The binder covered a surface of acidic phospholipase A2 CM-II, from Bitis vipers, that ran from the N-terminal helix across exposed aromatic side chains to a serine-rich stretch near the C-terminus. The design was a 63-residue minibinder with two helices. All structures and binding outcomes described here were computed, not measured.

Target sequence: DLTQFGNMINKMGQSVFDYIYYGCYCGWGGQGKPRDATDRCCFVHDCCYGKMGTYDTKWTSYKYEFQDGDIICGDKDPQKKELCECDRVAAICFANSRNTYNSKYFGYSSSKCTETEQC

Starting binder, the first working design: VLEEIREEMEELEDELRRLYHRRRRRAGRMSEEEEREEVREMVRVARRLEALMREYERAKRQQ

Co-folded model of the target and the binder:
């Protein structure tokens, strides 16, 4: 669920606050081209959720663990496992992209998000 | 207690959504001071949402 994703972000060393409203895709599903590597993490995450159709990606809880700096998606339900993997990939992506994070993209105006990129 | 936290989180997300759309409508028409005030408002709501996410995780563990 949403808070499990937030916990993954924290465990990978980042603040959830930094990603609530960033670029064209972080926070709310968006439009346009991702602005940077961090925004692309969010774009991919949005695409990942989109593949799950009408599944309740925000509030469905899954089983997961932290082990040796990694996130282990061990839920036996295939859809819950898939949801966990969407969140895991994004949390790792945020950490890997931290060096180019730029606060100028926090609260970024959606009017600048044109030429929507396809999943 | 979990349902109440979830409802408050959804209310804060709706508020962020309203701020996002208002900012879109006002793009290019805000003074520098108005833009700073919008950023302060977004920060306040985002910080509260972050705190509730931690409360939700705590409440789940006590259950």
């Amino acid at each position: 669920d949403l808070t499990q994703f937030g916990n993954m972000i924290n465990k990978m060393g980042q603040s959830v606050f930094d990603y609530i409203y960033y670029g064209c895709y972080c926070g709310w599903g968006g439009q346009g081209k991702p602005r940077d590597a961090t925004d692309r993490c969010c774009f991919v995450h949005d695409c990942c959720y989109g593949k799950m159709g009408t599944y309740d990606t925000k509030w469905t809880s899954y089983k997961y663990e932290f082990q040796d700096g990694d996130i282990i998606c061990g839920d036996k339900d295939p859809q819950k496992k898939e949801l966990c993997e969407c969140d895991r990939v994004a949390a790792i992506c945020f950490a890997n992209s931290r060096n180019t994070y730029n606060s100028k993209y926090f609260g970024y105006s959606s009017s600048k998000c044109t030429e929507t990129e396809q999943c | 207690v979990l349902e109440e936290i979830r409802e408050e989180m959804e209310e804060l997300e709706d508020e962020l959504r309203r701020l996002y759309h208002r900012r879109r409508r006002r793009a290019g028409r805000m003074s520098e001071e108005e833009e700073r005030e919008e950023v302060r408002e977004m920060v306040r709501v985002a910080r509260r949402l972050e705190a509730l996410m931690r409360e939700y995780e705590r409440a789940k563990r006590q259950q």

## Trial 1: p.Glu10Lys + p.Glu57Asp

Binder Glu10 hydrogen-bonded to target Trp59. Binder Glu57 bonded to target Thr3 and the Gln4 backbone, close to the like-charged Asp1. In this variant, the predicted interaction with the target was weakened. No reliable pose emerged, so the effects of reversing one charge and shortening the other side chain could not be traced.

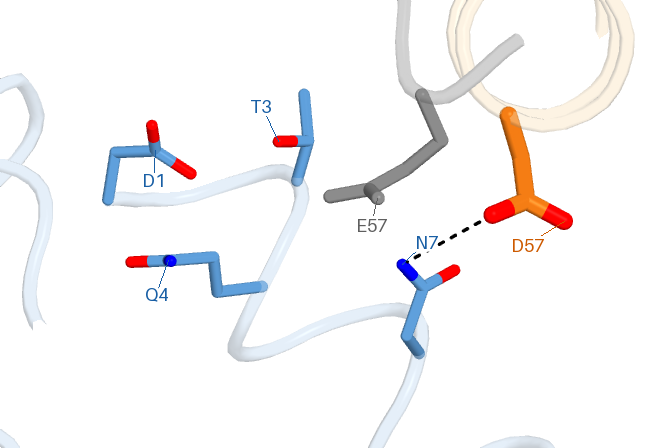
Binder p.Glu57Asp near target Asp1, Thr3 and Gln4, with the old side chain gray, the new one orange and target residues blue. Each close-up shows one of several predicted models, with close polar atoms joined by dashes; a bond that most other predictions lack is treated as absent in the text.

## Trial 2: p.Glu50Asp + p.Met53Leu

Binder Glu50 hydrogen-bonded to target Ser15 and lay against Phe17, while binder Met53 touched target Leu2, Thr3 and Val16. If these mutations were made, the model suggested, binding would probably be compromised. The binder's placement became uncertain. Both replacements kept their chemical character but had less reach, which may have mattered.

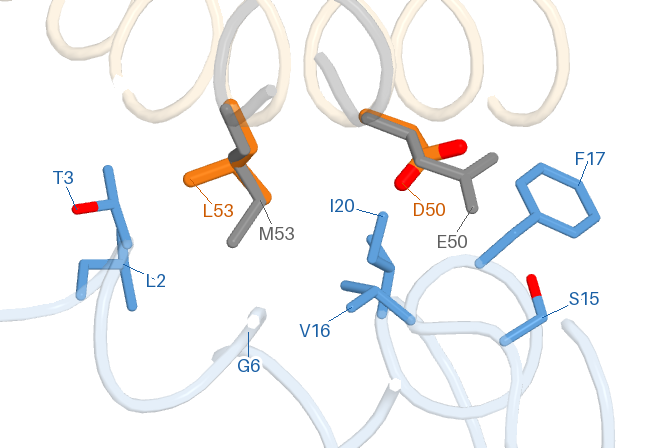
Binder p.Glu50Asp + p.Met53Leu beside target Leu2, Thr3, Ser15, Val16 and Phe17.

## Trial 3: p.Arg23Lys + p.Arg47Lys

Binder Arg23 hydrogen-bonded to the backbone of target Gly107, and binder Arg47 rested on target Phe17. In simulations, the variant was predicted to bind less favorably than the working design. It had no dependable pose to inspect. Lysine retains arginine's charge but lacks its flat guanidinium group, so charge alone was apparently insufficient at one or both sites.

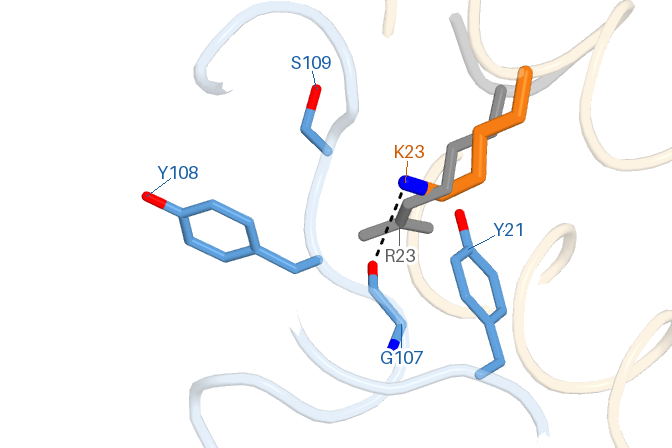
Binder p.Arg23Lys near target Tyr21 and Gly107.

## Trial 4: p.Met42Ile + p.Glu57Leu

Binder Met42 touched target Tyr21, and binder Glu57 still bonded to target Thr3 and Gln4 beside Asp1. The predicted outcome, compared with the working design, was a large gain, and both mutations were carried forward.

Ile42 reached target Phe106 as well as Tyr21, and Leu57 settled against target Thr3 and Asn7. Among other additions, binder Leu49 met target Ile20 and binder Lys60 bonded to target Ser61. Relief of charge repulsion and broader nonpolar contact plausibly outweighed the lost hydrogen bonds, though neither mutation could be credited alone.

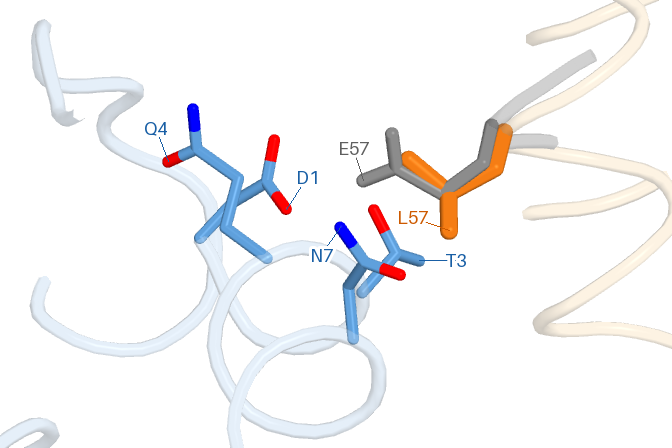
Binder p.Glu57Leu beside target Asp1, Thr3, Gln4 and Asn7.

## Trial 5: p.Leu16Met + p.Tyr20Lys

Binder Leu16 and Tyr20 both leaned on target Trp28, and Tyr20 also contacted target Ser110. The modelled interaction was strengthened, and this variant became the working design. Met16 spanned target Tyr21 and Trp28, while binder Lys20 and Arg23 also met that tyrosine. Long, flexible side chains may have fitted better around its ring.

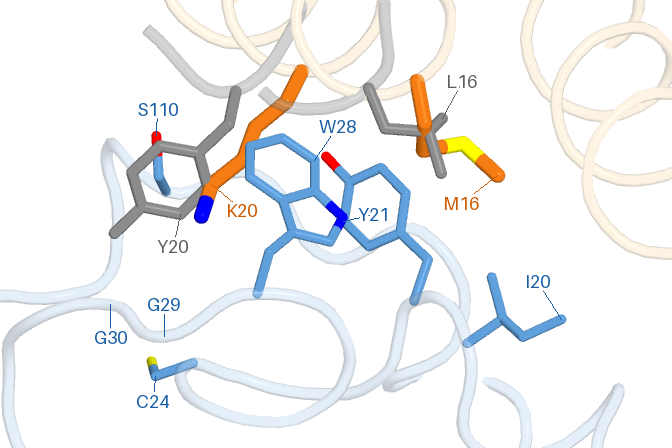
Binder p.Leu16Met + p.Tyr20Lys near target Tyr21, Trp28 and Ser110.

## Trial 6: p.Lys20Arg + p.Glu50Ser

Binder Lys20 lay against target Tyr21. Binder Glu50 bonded to target Ser15 and covered Val16 and Phe17. Were this pair introduced, binding would be expected to suffer. Arg20 added contact with target Trp28 and a bond to the Gly29 backbone, but Ser50 only grazed the surface, and binder Arg23 left target Tyr21. Lost packing probably cost more than arginine supplied.

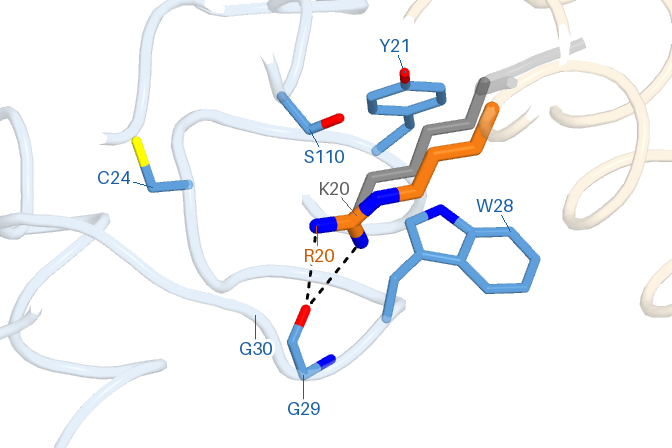
Binder p.Lys20Arg near target Tyr21, Trp28 and Gly29.

## Trial 7: p.Val43Phe + p.Leu49Met

Binder Val43 sat against target Phe17 and Phe106, and binder Leu49 against target Ile20. The variant was predicted to bind far less favorably than the working design. Both replacements kept those partners, and Met49 added target Trp28, but hydrogen bonds from binder Glu10 to target Trp59 and binder Arg24 to target Ser110 disappeared. The extra bulk may have shifted the first helix.

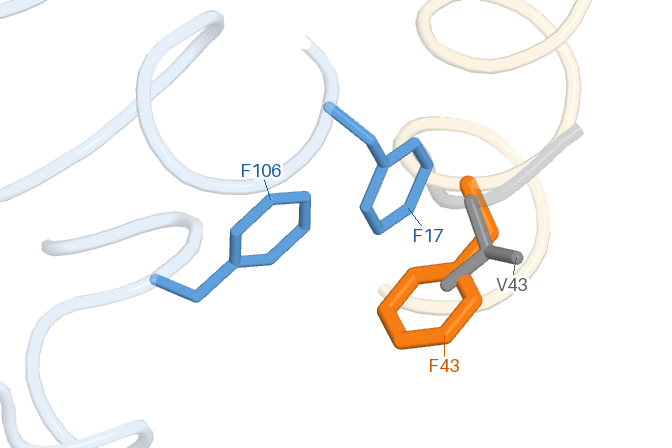
Binder p.Val43Phe beside target Phe17 and Phe106.

## Trial 8: p.Lys20Ala + p.Glu50Ile

Binder Lys20 touched target Tyr21, and binder Glu50 engaged target Ser15, Val16 and Phe17. Against the working design, the computed outcome was a wash, and the pair was not kept. Ala20 still met target Tyr21, while Ile50 covered target Val16 and Phe17 without the Ser15 bond. Taken with the aspartate and serine variants, this suggested that packing at binder position 50 mattered more than charge.

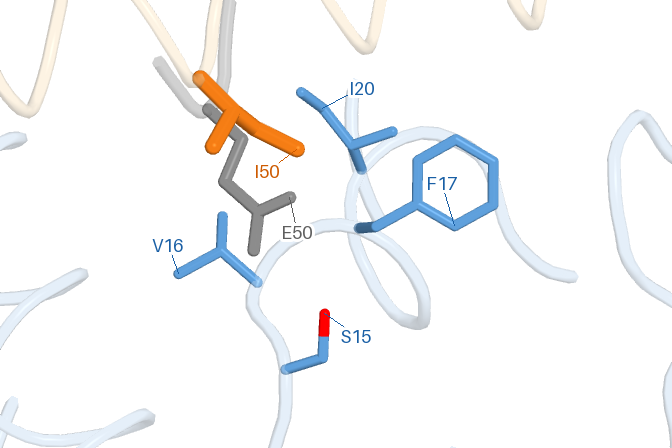
Binder p.Glu50Ile near target Ser15, Val16 and Phe17.

## Trial 9: p.Glu13Leu + p.Arg24Ala

Binder Glu13 formed a salt bridge with target Lys58, and binder Arg24 bonded to target Ser110 and touched Ser111. In this variant the predicted interaction was strengthened, and both mutations were retained.

Leu13 lay against target Trp28, whereas Ala24 scarcely reached the serines. Binder Met9 gained contact with target Thr3, and binder Glu10 with target Trp59. Covering an aromatic ring may have been worth more than polar contacts for which water competes.

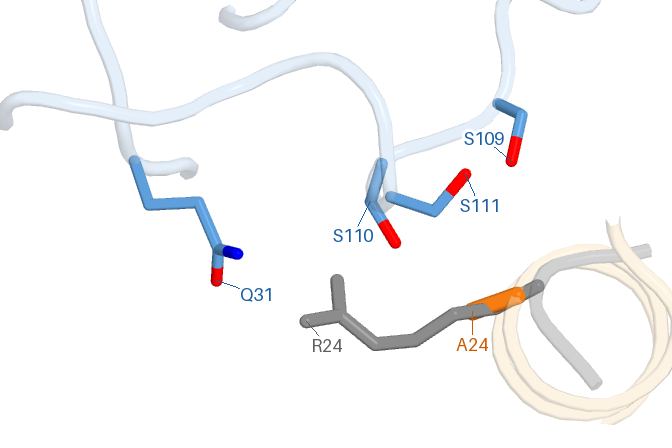
Binder p.Arg24Ala near target Ser109, Ser110 and Ser111.

## Trial 10: p.Glu10Leu + p.Ala27Pro

Binder Glu10 now held the salt bridge to target Lys58 alongside its bond to Trp59. Ala27, in the binder's loop, brushed target Ser109 and Ser111. If both were replaced, binding would be expected to be severely compromised. Leu10 still touched target Trp59 but lost the polar interactions, a likely cost. Pro27 made no lasting contact and may also have strained the loop.

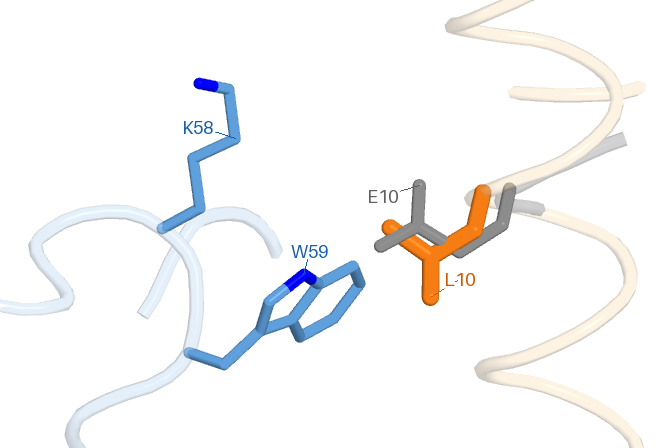
Binder p.Glu10Leu beside target Lys58 and Trp59.

## Trial 11: p.Ala24Ser + p.Ala46Thr

Binder Ala24 skimmed target Ser109 to Ser111, and binder Ala46 nestled against target Phe17 and Ile20. In the modelled complex, the variant was expected to bind about as favorably as the working design, which stayed unchanged. Ser24 hydrogen-bonded to target Ser110, Thr46 kept alanine's partners, and binder Arg23 lost target Tyr21. Modest enlargement seemed tolerable at these sites.

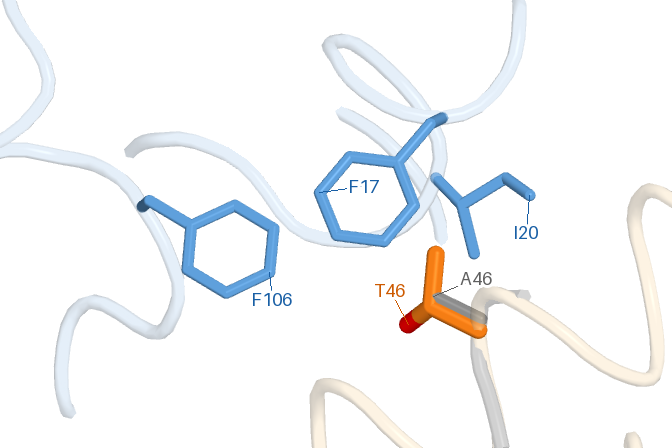
Binder p.Ala46Thr near target Phe17, Ile20 and Phe106.

## Trial 12: p.Val43Ala + p.Met53Gln

Binder Val43 contacted target Phe17 and Phe106, and binder Met53 contacted target Leu2, Thr3 and Val16. The predicted outcome relative to the working design was a gain, and the pair was adopted.

Ala43 retained both rings, and Gln53 bonded to the target's Thr3 backbone while touching Thr3 and Gly6. Binder Val39 reached target Phe106, and binder Glu50 moved its hydrogen bond from target Ser15 to the Val16 backbone. A smaller side chain and a new polar anchor may together have seated the second helix better.

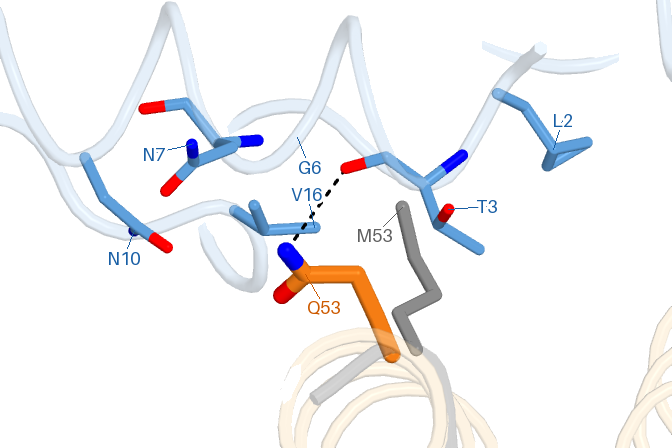
Binder p.Met53Gln near target Leu2, Thr3, Gly6 and Val16.

## Trial 13: p.Arg23Gln + p.Tyr56Phe

Binder Arg23 bonded to the target's Gly107 backbone, and binder Tyr56 touched target Thr3 and Trp59. If these mutations were made, predicted binding would be essentially untouched, and they were not carried forward. Gln23 kept the backbone bond, added one to target Tyr21 and touched Ser109. However, Phe56 lost target Trp59, and binder Lys20 lost a bond to target Gly29. The changes may have cancelled.

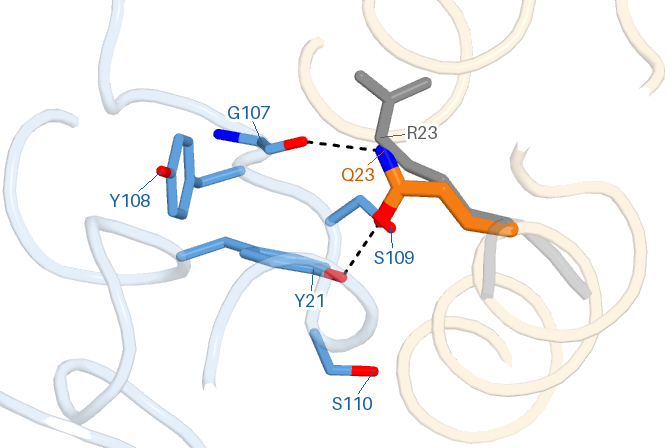
Binder p.Arg23Gln near target Tyr21, Gly107 and Ser109.

## Trial 14: p.Ala24Leu + p.Ala46Ile

Binder Ala24 lay at the edge of the target's serines, and binder Ala46 faced target Phe17 and Ile20. In this variant the computed interaction was greatly weakened. Leu24 met target Ser110 and Ser111, and Ile46 added target Phe106. Yet binder Glu50 returned to target Ser15, losing its backbone bonds to Val16 and Phe17 and its contact with the Phe17 side chain. Added bulk probably displaced the second helix.

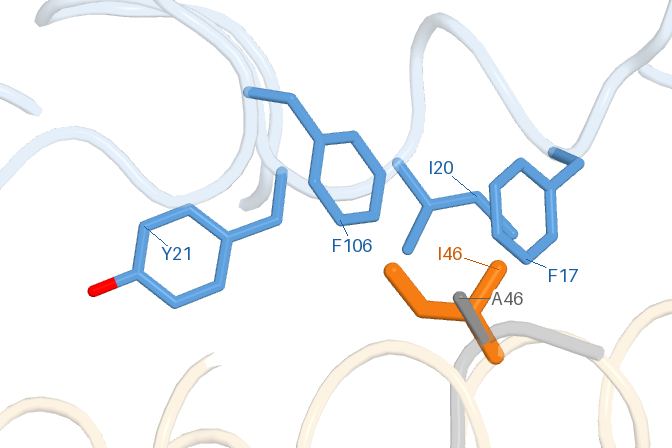
Binder p.Ala46Ile beside target Phe17, Ile20 and Phe106.

## Trial 15: p.Arg6Trp + p.Ala46Trp

Binder Arg6 rested on target Trp59, and binder Ala46 on target Phe17 and Ile20. In simulations, the variant was predicted to bind far less favorably than the working design. No trustworthy pose was found. Tryptophan was plausibly too large for binder position 46, although the other mutation could have contributed.

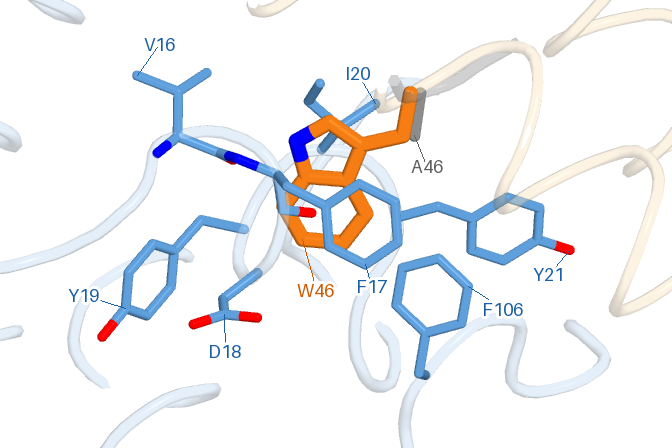
Binder p.Ala46Trp, laid onto the earlier design's pose, near target Phe17, Ile20 and Phe106.

## Trial 16: p.Leu13Pro + p.Ile42Leu

Binder Leu13 touched target Trp28, and binder Ile42 touched target Tyr21 and Phe106. With the working design as the comparison, the predicted outcome was a large loss. The binder could not be placed with confidence. Proline lacks the backbone hydrogen that a helix needs and probably disrupted the first helix, leaving the effect of Leu42 unknown.

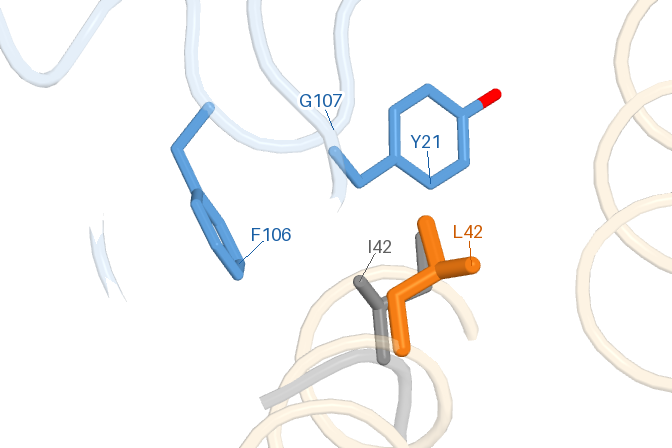
Binder p.Ile42Leu near target Tyr21, Phe106 and Gly107.

## What the predictions favored

The best design came from trial 12 and was predicted to bind far better than the start. It carried p.Glu13Leu + p.Leu16Met + p.Tyr20Lys + p.Arg24Ala + p.Met42Ile + p.Val43Ala + p.Met53Gln + p.Glu57Leu.

Final sequence: VLEEIREEMEELLDEMRRLKHRRARRAGRMSEEEEREEVREIARVARRLEALQREYLRAKRQQ

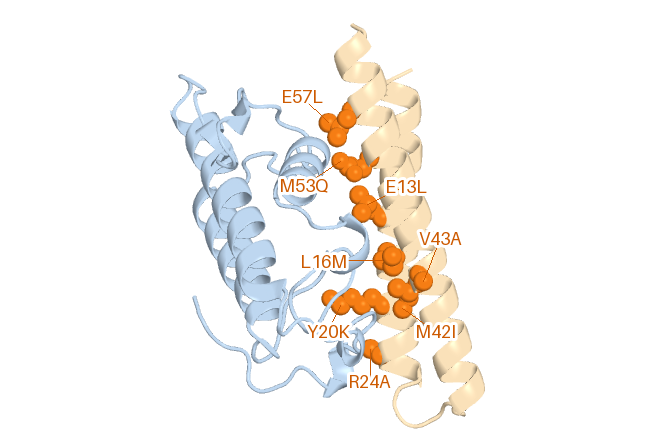
The whole final complex, with the target pale blue, the binder pale orange and side chains that differ from the start as orange spheres.

Because mutations came in pairs, preferences at single positions remained inferences. The predictions favored nonpolar contact at the center: binder Leu13, Met16 and the stem of Lys20 over target Tyr21 and Trp28, and binder Ile42 against target Tyr21 and Phe106. Small side chains suited binder positions 43 and 46, opposite target Phe17.

Along the target's N-terminal helix, the predictions favored binder Gln53 for backbone hydrogen bonding and an uncharged Leu57. They also favored keeping binder Glu10 beside target Lys58 and Trp59, and enough side chain at binder position 50 to reach target Phe17. Binder position 24 needed no more than alanine. The predictions argued against bulk at binder positions 43 and 46, an acid at 57, a short polar residue at 50, removal of the acid at 10, and proline within a helix.